# An antibody Fv against an Lrp/AsnC family regulator

The target was an Lrp/AsnC family transcriptional regulator from Paracoccaceae, or possibly one domain of it. Its site combined a helical face, the acidic loop that follows it, and neighboring strands.

Target sequence: MTCVFVQFRCTPGQTYAVANAIWDREVVSELYSTSGEFDLIAKVYIPDEADVGHYLSERLFDIPGIQRTLTTMTFKAF

Starting antibody Fv: VH: EVKLVESGGDLVKPGGSLKLSCAASGFTFSERGMSWVRQTPDKRLEWVATIFPLGILTYYPDSVKGRFTISRDNAKNTLYLQIDSLKSEDTAIYFCARGTGKSGFAYWGQGTSVTVSS VL: DIVMTQSPATLSVTPGDRVSLSCRASQTIGYLLHWYQQKSHESPRLLIKFVSTLLSGIPSRFSGSGSGSDFTLSINSVEPEDVGVYYCQNSYDYPLTFGGGTKLEIK

Backbone model:
Amino acid sequence: MTCVFVQFRCTPGQTYAVANAIWDREVVSELYSTSGEFDLIAKVYIPDEADVGHYLSERLFDIPGIQRTLTTMTFKAF
Amino acid sequence: EVKLVESGGDLVKPGGSLKLSCAASGFTFSERGMSWVRQTPDKRLEWVATIFPLGILTYYPDSVKGRFTISRDNAKNTLYLQIDSLKSEDTAIYFCARGTGKSGFAYWGQGTSVTVSS
Amino acid sequence: DIVMTQSPATLSVTPGDRVSLSCRASQTIGYLLHWYQQKSHESPRLLIKFVSTLLSGIPSRFSGSGSGSDFTLSINSVEPEDVGVYYCQNSYDYPLTFGGGTKLEIK
């Protein structure tokens, strides 16, 4: 399992709708609203053999209301 | 049509074990989280286990952790719950539910009855 | 563990009444709150997810409101088929927890 964090910038006024859709996809283990450049951050566990970009695109990035994303790979939990 | 059918409930003695099964159909099983929720005789609902689609991430409340093991066979579209070291307070109807519970549980089976009694 | 407290325990009403069922969390849980109806001898039925989103097929007389730690399920004109027990469920964090239920009955 590879752990990644995905940040989402949402269309103004649609952050809750996007968050609900993200939860409904049953891909993320944690989801939070954030300040700054992005509106949401999610924690996602991805199969070790999967292409991270393809895996996320198939399951999350087609949700209406997502304007852009930033995926952060992780290496070590403390 | 989403369908969940539980089986394996029985009358057992304290300290005993059971393995519950849930046969799933009407959706792509391997893409959905699955959970077990039980209802005790006093009608309280208690979540007891969740397993994520890959079968690796699992969660339990402290009341069952170490005694209950959730598992899934994605090739057979079947969810399992191994329940060990059974106590009288484990007496309940055990429901199979689709999802991780983060969006609620929209689909439930009919339940299977587990009674723990001397 | 987040404790979900529902009140009243039992609510006896006349058809056509407007009713409100309360659910309170022991800490803030945002909007991660869901409502269920369970009729006699049936499995629970999800009515509302994320506080206020009605599931498909749920009559519009049901509505949900609240945020943080205080939540309300409202039925604006109770019908006889609404008899049952209503549960709220927290999904803010594991363990997922349910309230103790409110029994709705007709006088």

Binder residues carry H: for the heavy chain or L: for the light chain, and target residues have no prefix. Numbering is sequential along each chain. Every structure and effect on binding described here was computed, so each is a plausible estimate and none is a measurement.

In the starting model, L:Y31, L:F50 and H:K102 covered the helical residues Y16, N20 and W23, while L:K49 and H:S103 engaged D24. The backbones of H:G33 and H:T100 hydrogen-bonded to E26 in the loop, and CDR-H2 rested against M1, S29, Y45 and P47. Each variant was made from the best design so far and compared with it.

## The periphery

The first variant combined H:A106D in CDR-H3 with L:L55M in CDR-L2. The calculation favored it, and both mutations were kept. Neither position held a steady target contact before or after. Elsewhere, H:T100 settled against E26, while H:F52 left S29 and H:L54 left M1. These shifts did not clearly explain the gain, and neither mutation could be credited alone.

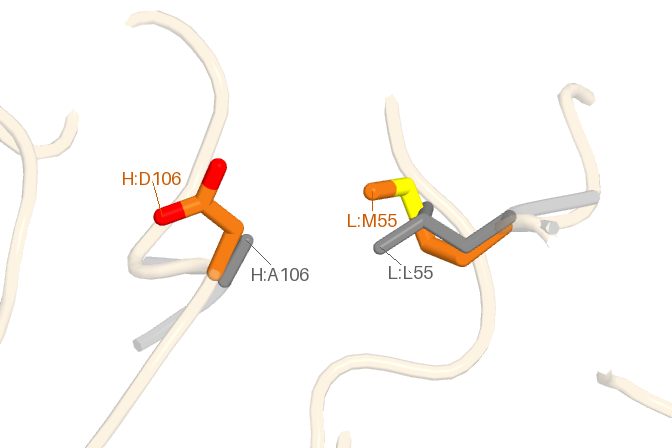
H:A106D and L:L55M, with old side chains gray and new ones orange; target residues, blue in other close-ups, are too distant to be drawn. These views use one predicted model apiece and draw its polar contacts as dashes; a bond that most other predictions lack is treated as absent in the text.

## Around W23 and the acidic residues D24 and E26

H:K102D, in CDR-H3, was strongly disfavored by the calculation. The lysine had lain against W23, and with aspartate the binder could no longer be placed reliably. A long, positive side chain suits a tryptophan ring, whereas a short carboxylate probably covered it poorly and was repelled by nearby D24.

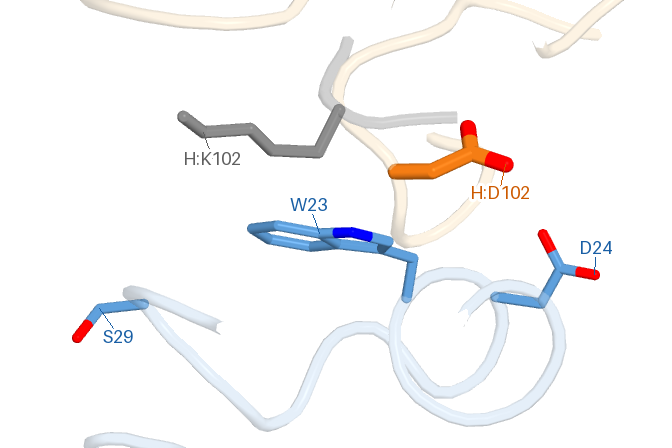
H:K102D laid onto the earlier design's pose, with W23, D24 and S29.

With H:G33L in CDR-H1, the modelled interface deteriorated sharply. The glycine backbone had hydrogen-bonded to E26, and the variant had no dependable binding geometry. The absence of a side chain may have been what let this backbone approach the glutamate.

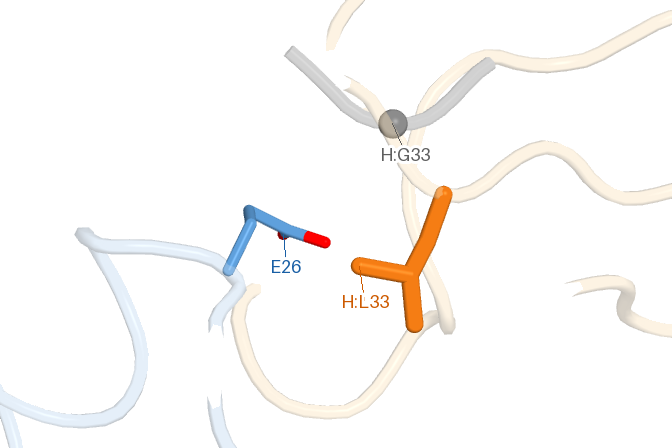
H:G33L beside target residue E26.

H:K102R was expected to give a stronger binder and became the best design so far. Arginine preserved the contact with W23 and added a hydrogen bond to the backbone of S29. Its flat, positive guanidinium group can lie against a ring while donating hydrogen bonds from its edge, which plausibly explained the advantage. Meanwhile, L:Y31 gained packing against N20, and L:L32 lost a contact with W23.

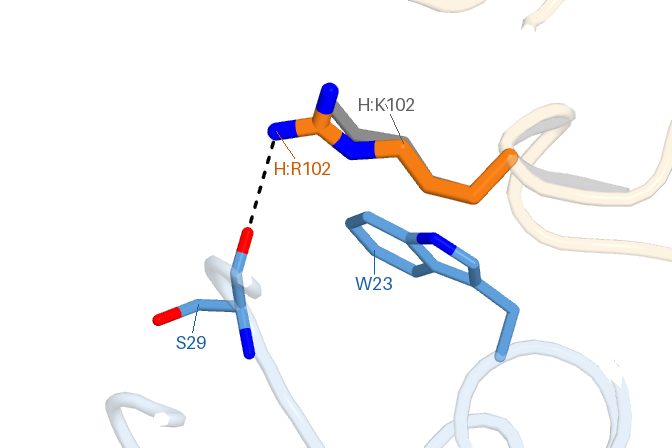
H:K102R with target residues W23 and S29.

The calculation heavily disfavored H:T100R, also in CDR-H3. Threonine had rested against E26 and bonded to it through the backbone, but no convincing complex emerged with arginine. Although its charge complemented the glutamate, arginine was probably too large for this spot.

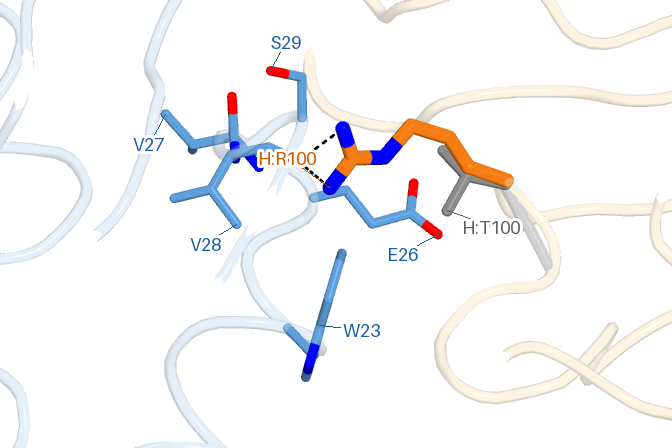
H:T100R with W23, E26, V27, V28 and S29.

The framework mutation L:K49L was expected to make a much weaker binder. It removed the salt bridge to D24, and the placement of the Fv became uncertain. Leucine cannot pair with a carboxylate, so the result suggested that this charge pair mattered even though the lysine lay outside the CDRs.

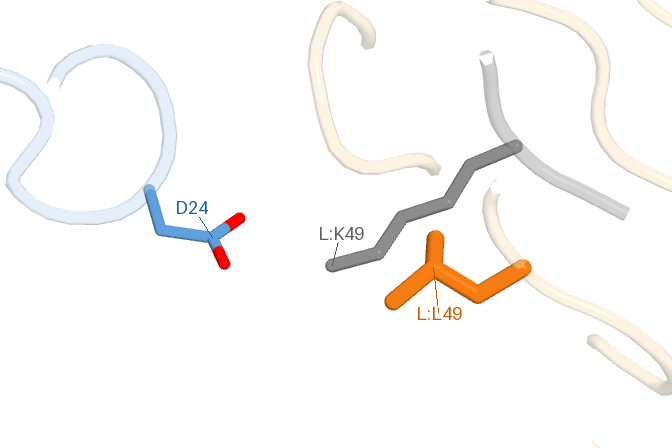
L:K49L beside target residue D24.

With H:T100N, the modelled interface improved, and the mutation was carried forward. Asparagine kept both the backbone hydrogen bond and the packing with E26, while L:L32 returned to W23. A compact polar residue apparently fitted where arginine had not, though the unchanged local contacts did not explain its edge over threonine.

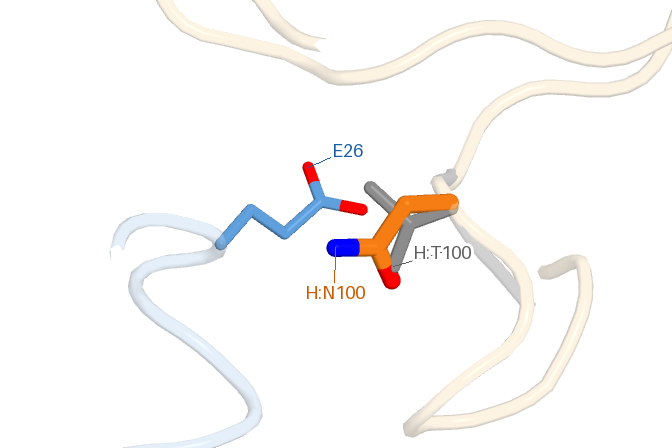
H:T100N beside target residue E26.

## From the helical face to S29

L:Y31K, in CDR-L1, caused a large deterioration of the modelled interface. Tyrosine had covered Y16 and N20 and hydrogen-bonded to N20, whereas the lysine variant found no well-defined position on the target. A flexible, charged chain presumably could not replace a broad ring tipped with a hydroxyl.

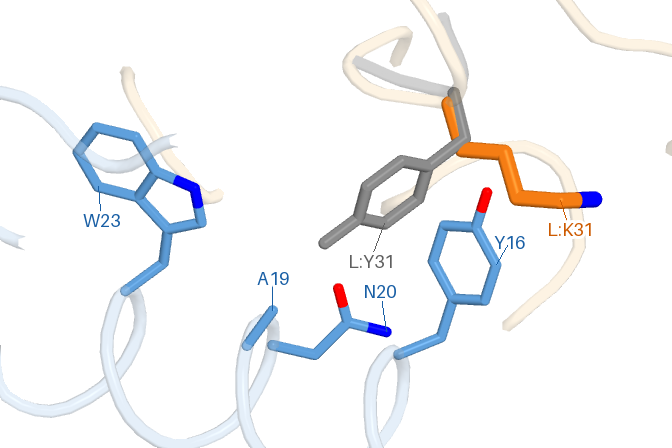
L:Y31K with Y16, A19, N20 and W23.

Together, H:G33Y and H:F52L were strongly disfavored by the calculation. Beforehand, H:G33 had bonded to E26 and H:F52 was again touching S29; afterward, the complex was too uncertain to interpret. Crowding at H:G33 would agree with the earlier leucine result, but loss of the CDR-H2 ring might also have contributed.

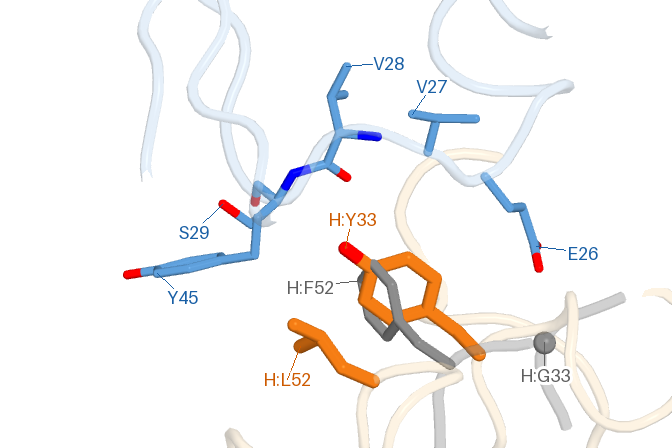
H:G33Y and H:F52L with E26, V27, V28, S29 and Y45.

The H:R102G variant was expected to bind far more weakly. Glycine left no side chain to cover W23 or reach the backbone of S29, and no trustworthy arrangement was predicted. It may also have made CDR-H3 more flexible.

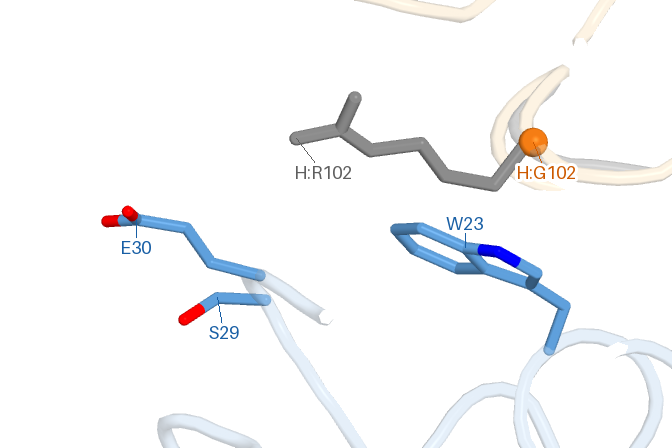
H:R102G superimposed on the earlier design's pose, with W23, S29 and E30.

## The Y45 and P47 patch and the adjoining center

Pairing H:I56H with H:L57E in CDR-H2 improved the modelled interface, giving a new best design so far. Isoleucine had touched M1; histidine kept that contact, reached P47 and hydrogen-bonded to the backbone of Y45. Glutamate lay against Y45 as leucine had, and added a hydrogen bond to S29, from which H:F52 withdrew. This patch seemed to reward side chains that combine packing with polar bonding, although neither mutation was tried alone.

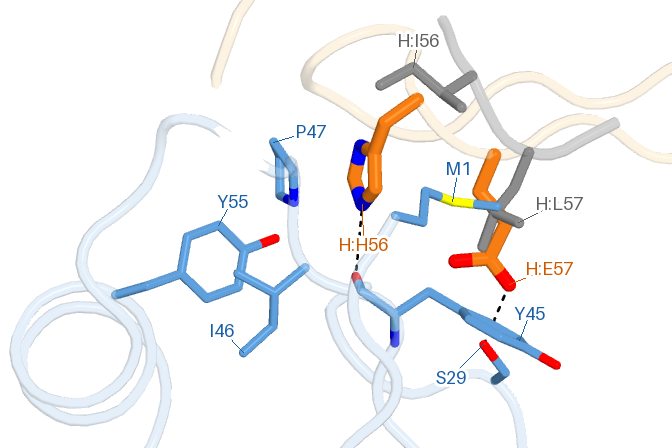
H:I56H and H:L57E with M1, S29, Y45, I46, P47 and Y55.

A variant carrying H:L54I and L:L32F was heavily disfavored by the calculation. Isoleucine retained the contact with P47 and also reached Y55, while phenylalanine sat against W23 like the leucine it replaced. However, H:S103 lost its hydrogen bond to the backbone of D24. The altered shapes may have shifted the fit, but the contacts hardly accounted for so large a penalty, and neither mutation could be singled out.

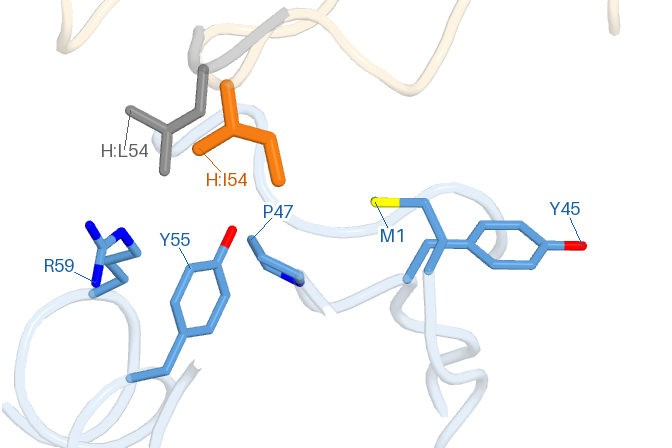
H:L54I with M1, Y45, P47, Y55 and R59.

After H:S103K in CDR-H3, the modelled interface deteriorated greatly. Serine had hydrogen-bonded to both the backbone and side chain of D24. Lysine leaned against D24 and E26 without forming a salt bridge. Farther away, H:F52 gained contact with V27, but H:L54 left P47 and H:E57 lost its bond to S29. The longer side chain probably disturbed a close fit.

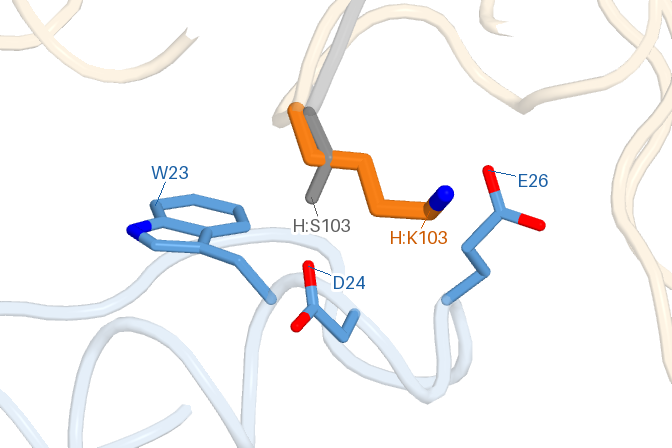
H:S103K with W23, D24 and E26.

Combining H:R102G with L:F50L in CDR-L2 was expected to yield a much weaker binder. Both original residues had contacted W23, with arginine also bonding to the S29 backbone and phenylalanine also covering N20. Without them, the Fv had no reliable placement. Since H:R102G had been very damaging alone, the effect of L:F50L remained unknown.

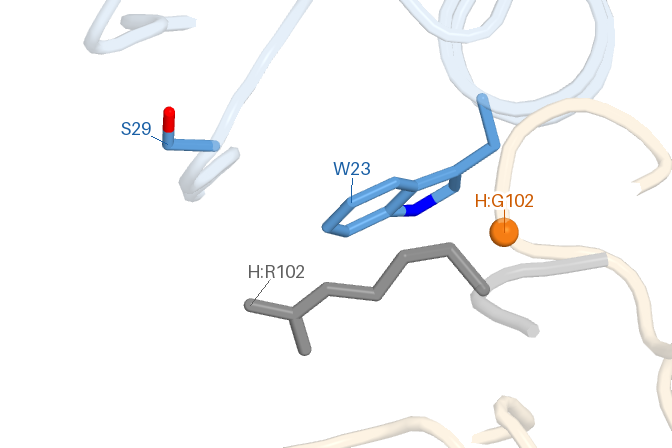
H:R102G in the double variant, laid onto the earlier design's pose, with W23 and S29.

H:R102G was then tried alone again, now in the presence of H:H56 and H:E57, and the calculation strongly disfavored it. The side chain linking W23 and S29 was gone, and the binding geometry was again unresolved. The added CDR-H2 hydrogen bonds apparently could not compensate.

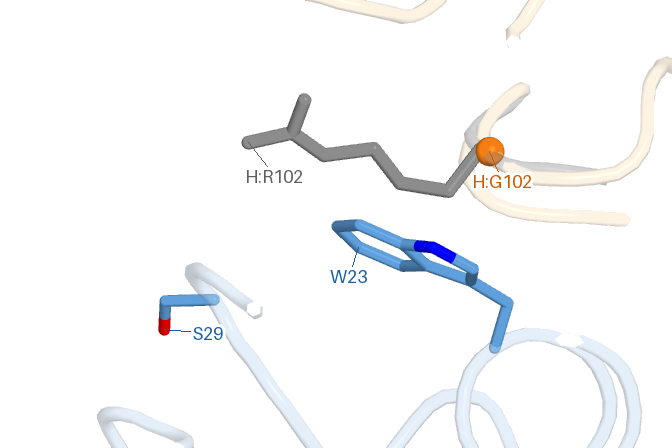
H:R102G alone, laid onto the earlier design's pose, with W23 and S29.

H:E57T made the modelled interface far worse. Glutamate had bonded to S29 and rested against Y45, but threonine only grazed them. H:F52 and H:L54 regained contact with S29 and M1 respectively, yet H:R102 lost its bond to the S29 backbone and L:Y31 disengaged from N20. Both leucine and glutamate had packed against Y45, so threonine probably lacked the reach.

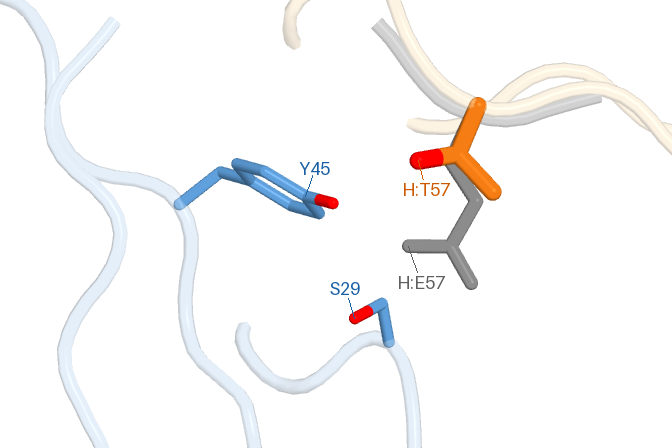
H:E57T with S29 and Y45, the old binder laid onto the new pose.

## The whole interface

The best design overall was the one produced by H:I56H and H:L57E, which also carried H:T100N, H:K102R, H:A106D and L:L55M. It was expected to be a much stronger binder than the starting Fv, and its interface was predicted with confidence.

Final sequence: VH: EVKLVESGGDLVKPGGSLKLSCAASGFTFSERGMSWVRQTPDKRLEWVATIFPLGHETYYPDSVKGRFTISRDNAKNTLYLQIDSLKSEDTAIYFCARGNGRSGFDYWGQGTSVTVSS VL: DIVMTQSPATLSVTPGDRVSLSCRASQTIGYLLHWYQQKSHESPRLLIKFVSTLMSGIPSRFSGSGSGSDFTLSINSVEPEDVGVYYCQNSYDYPLTFGGGTKLEIK

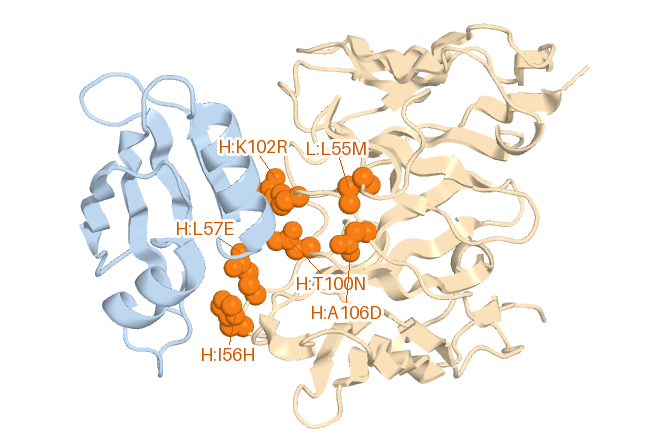
The final complex, with the target pale blue, the binder pale orange and side chains that differ from the start as orange spheres.

At the center of this site, the predictions favored a long, positive side chain against W23, preferably H:R102, which also reached the S29 backbone. Around D24 and E26 they favored small residues able to hydrogen-bond at close range: H:G33, H:N100 and H:S103. Charge pairing came from L:K49 with D24 and, in the final model, from the never-mutated H:R32 with E26.

On the helix, they favored an aromatic hydrogen-bonding residue, L:Y31, with L:L32 and L:F50 packing nearby, although those two were never varied alone. Across M1, S29, Y45 and P47, they favored H:H56 and H:E57 together, polar residues long enough to pack as well as bond.

The changes to avoid, according to the predictions, were short or acidic replacements for H:R102, shortening H:E57, removing the charge of L:K49 or the ring of L:Y31, and adding bulk at H:G33. Long, positive replacements for H:N100 and H:S103 were also disfavored despite the acidic surface, which suggested that complementary charge helped only where the side chain fitted.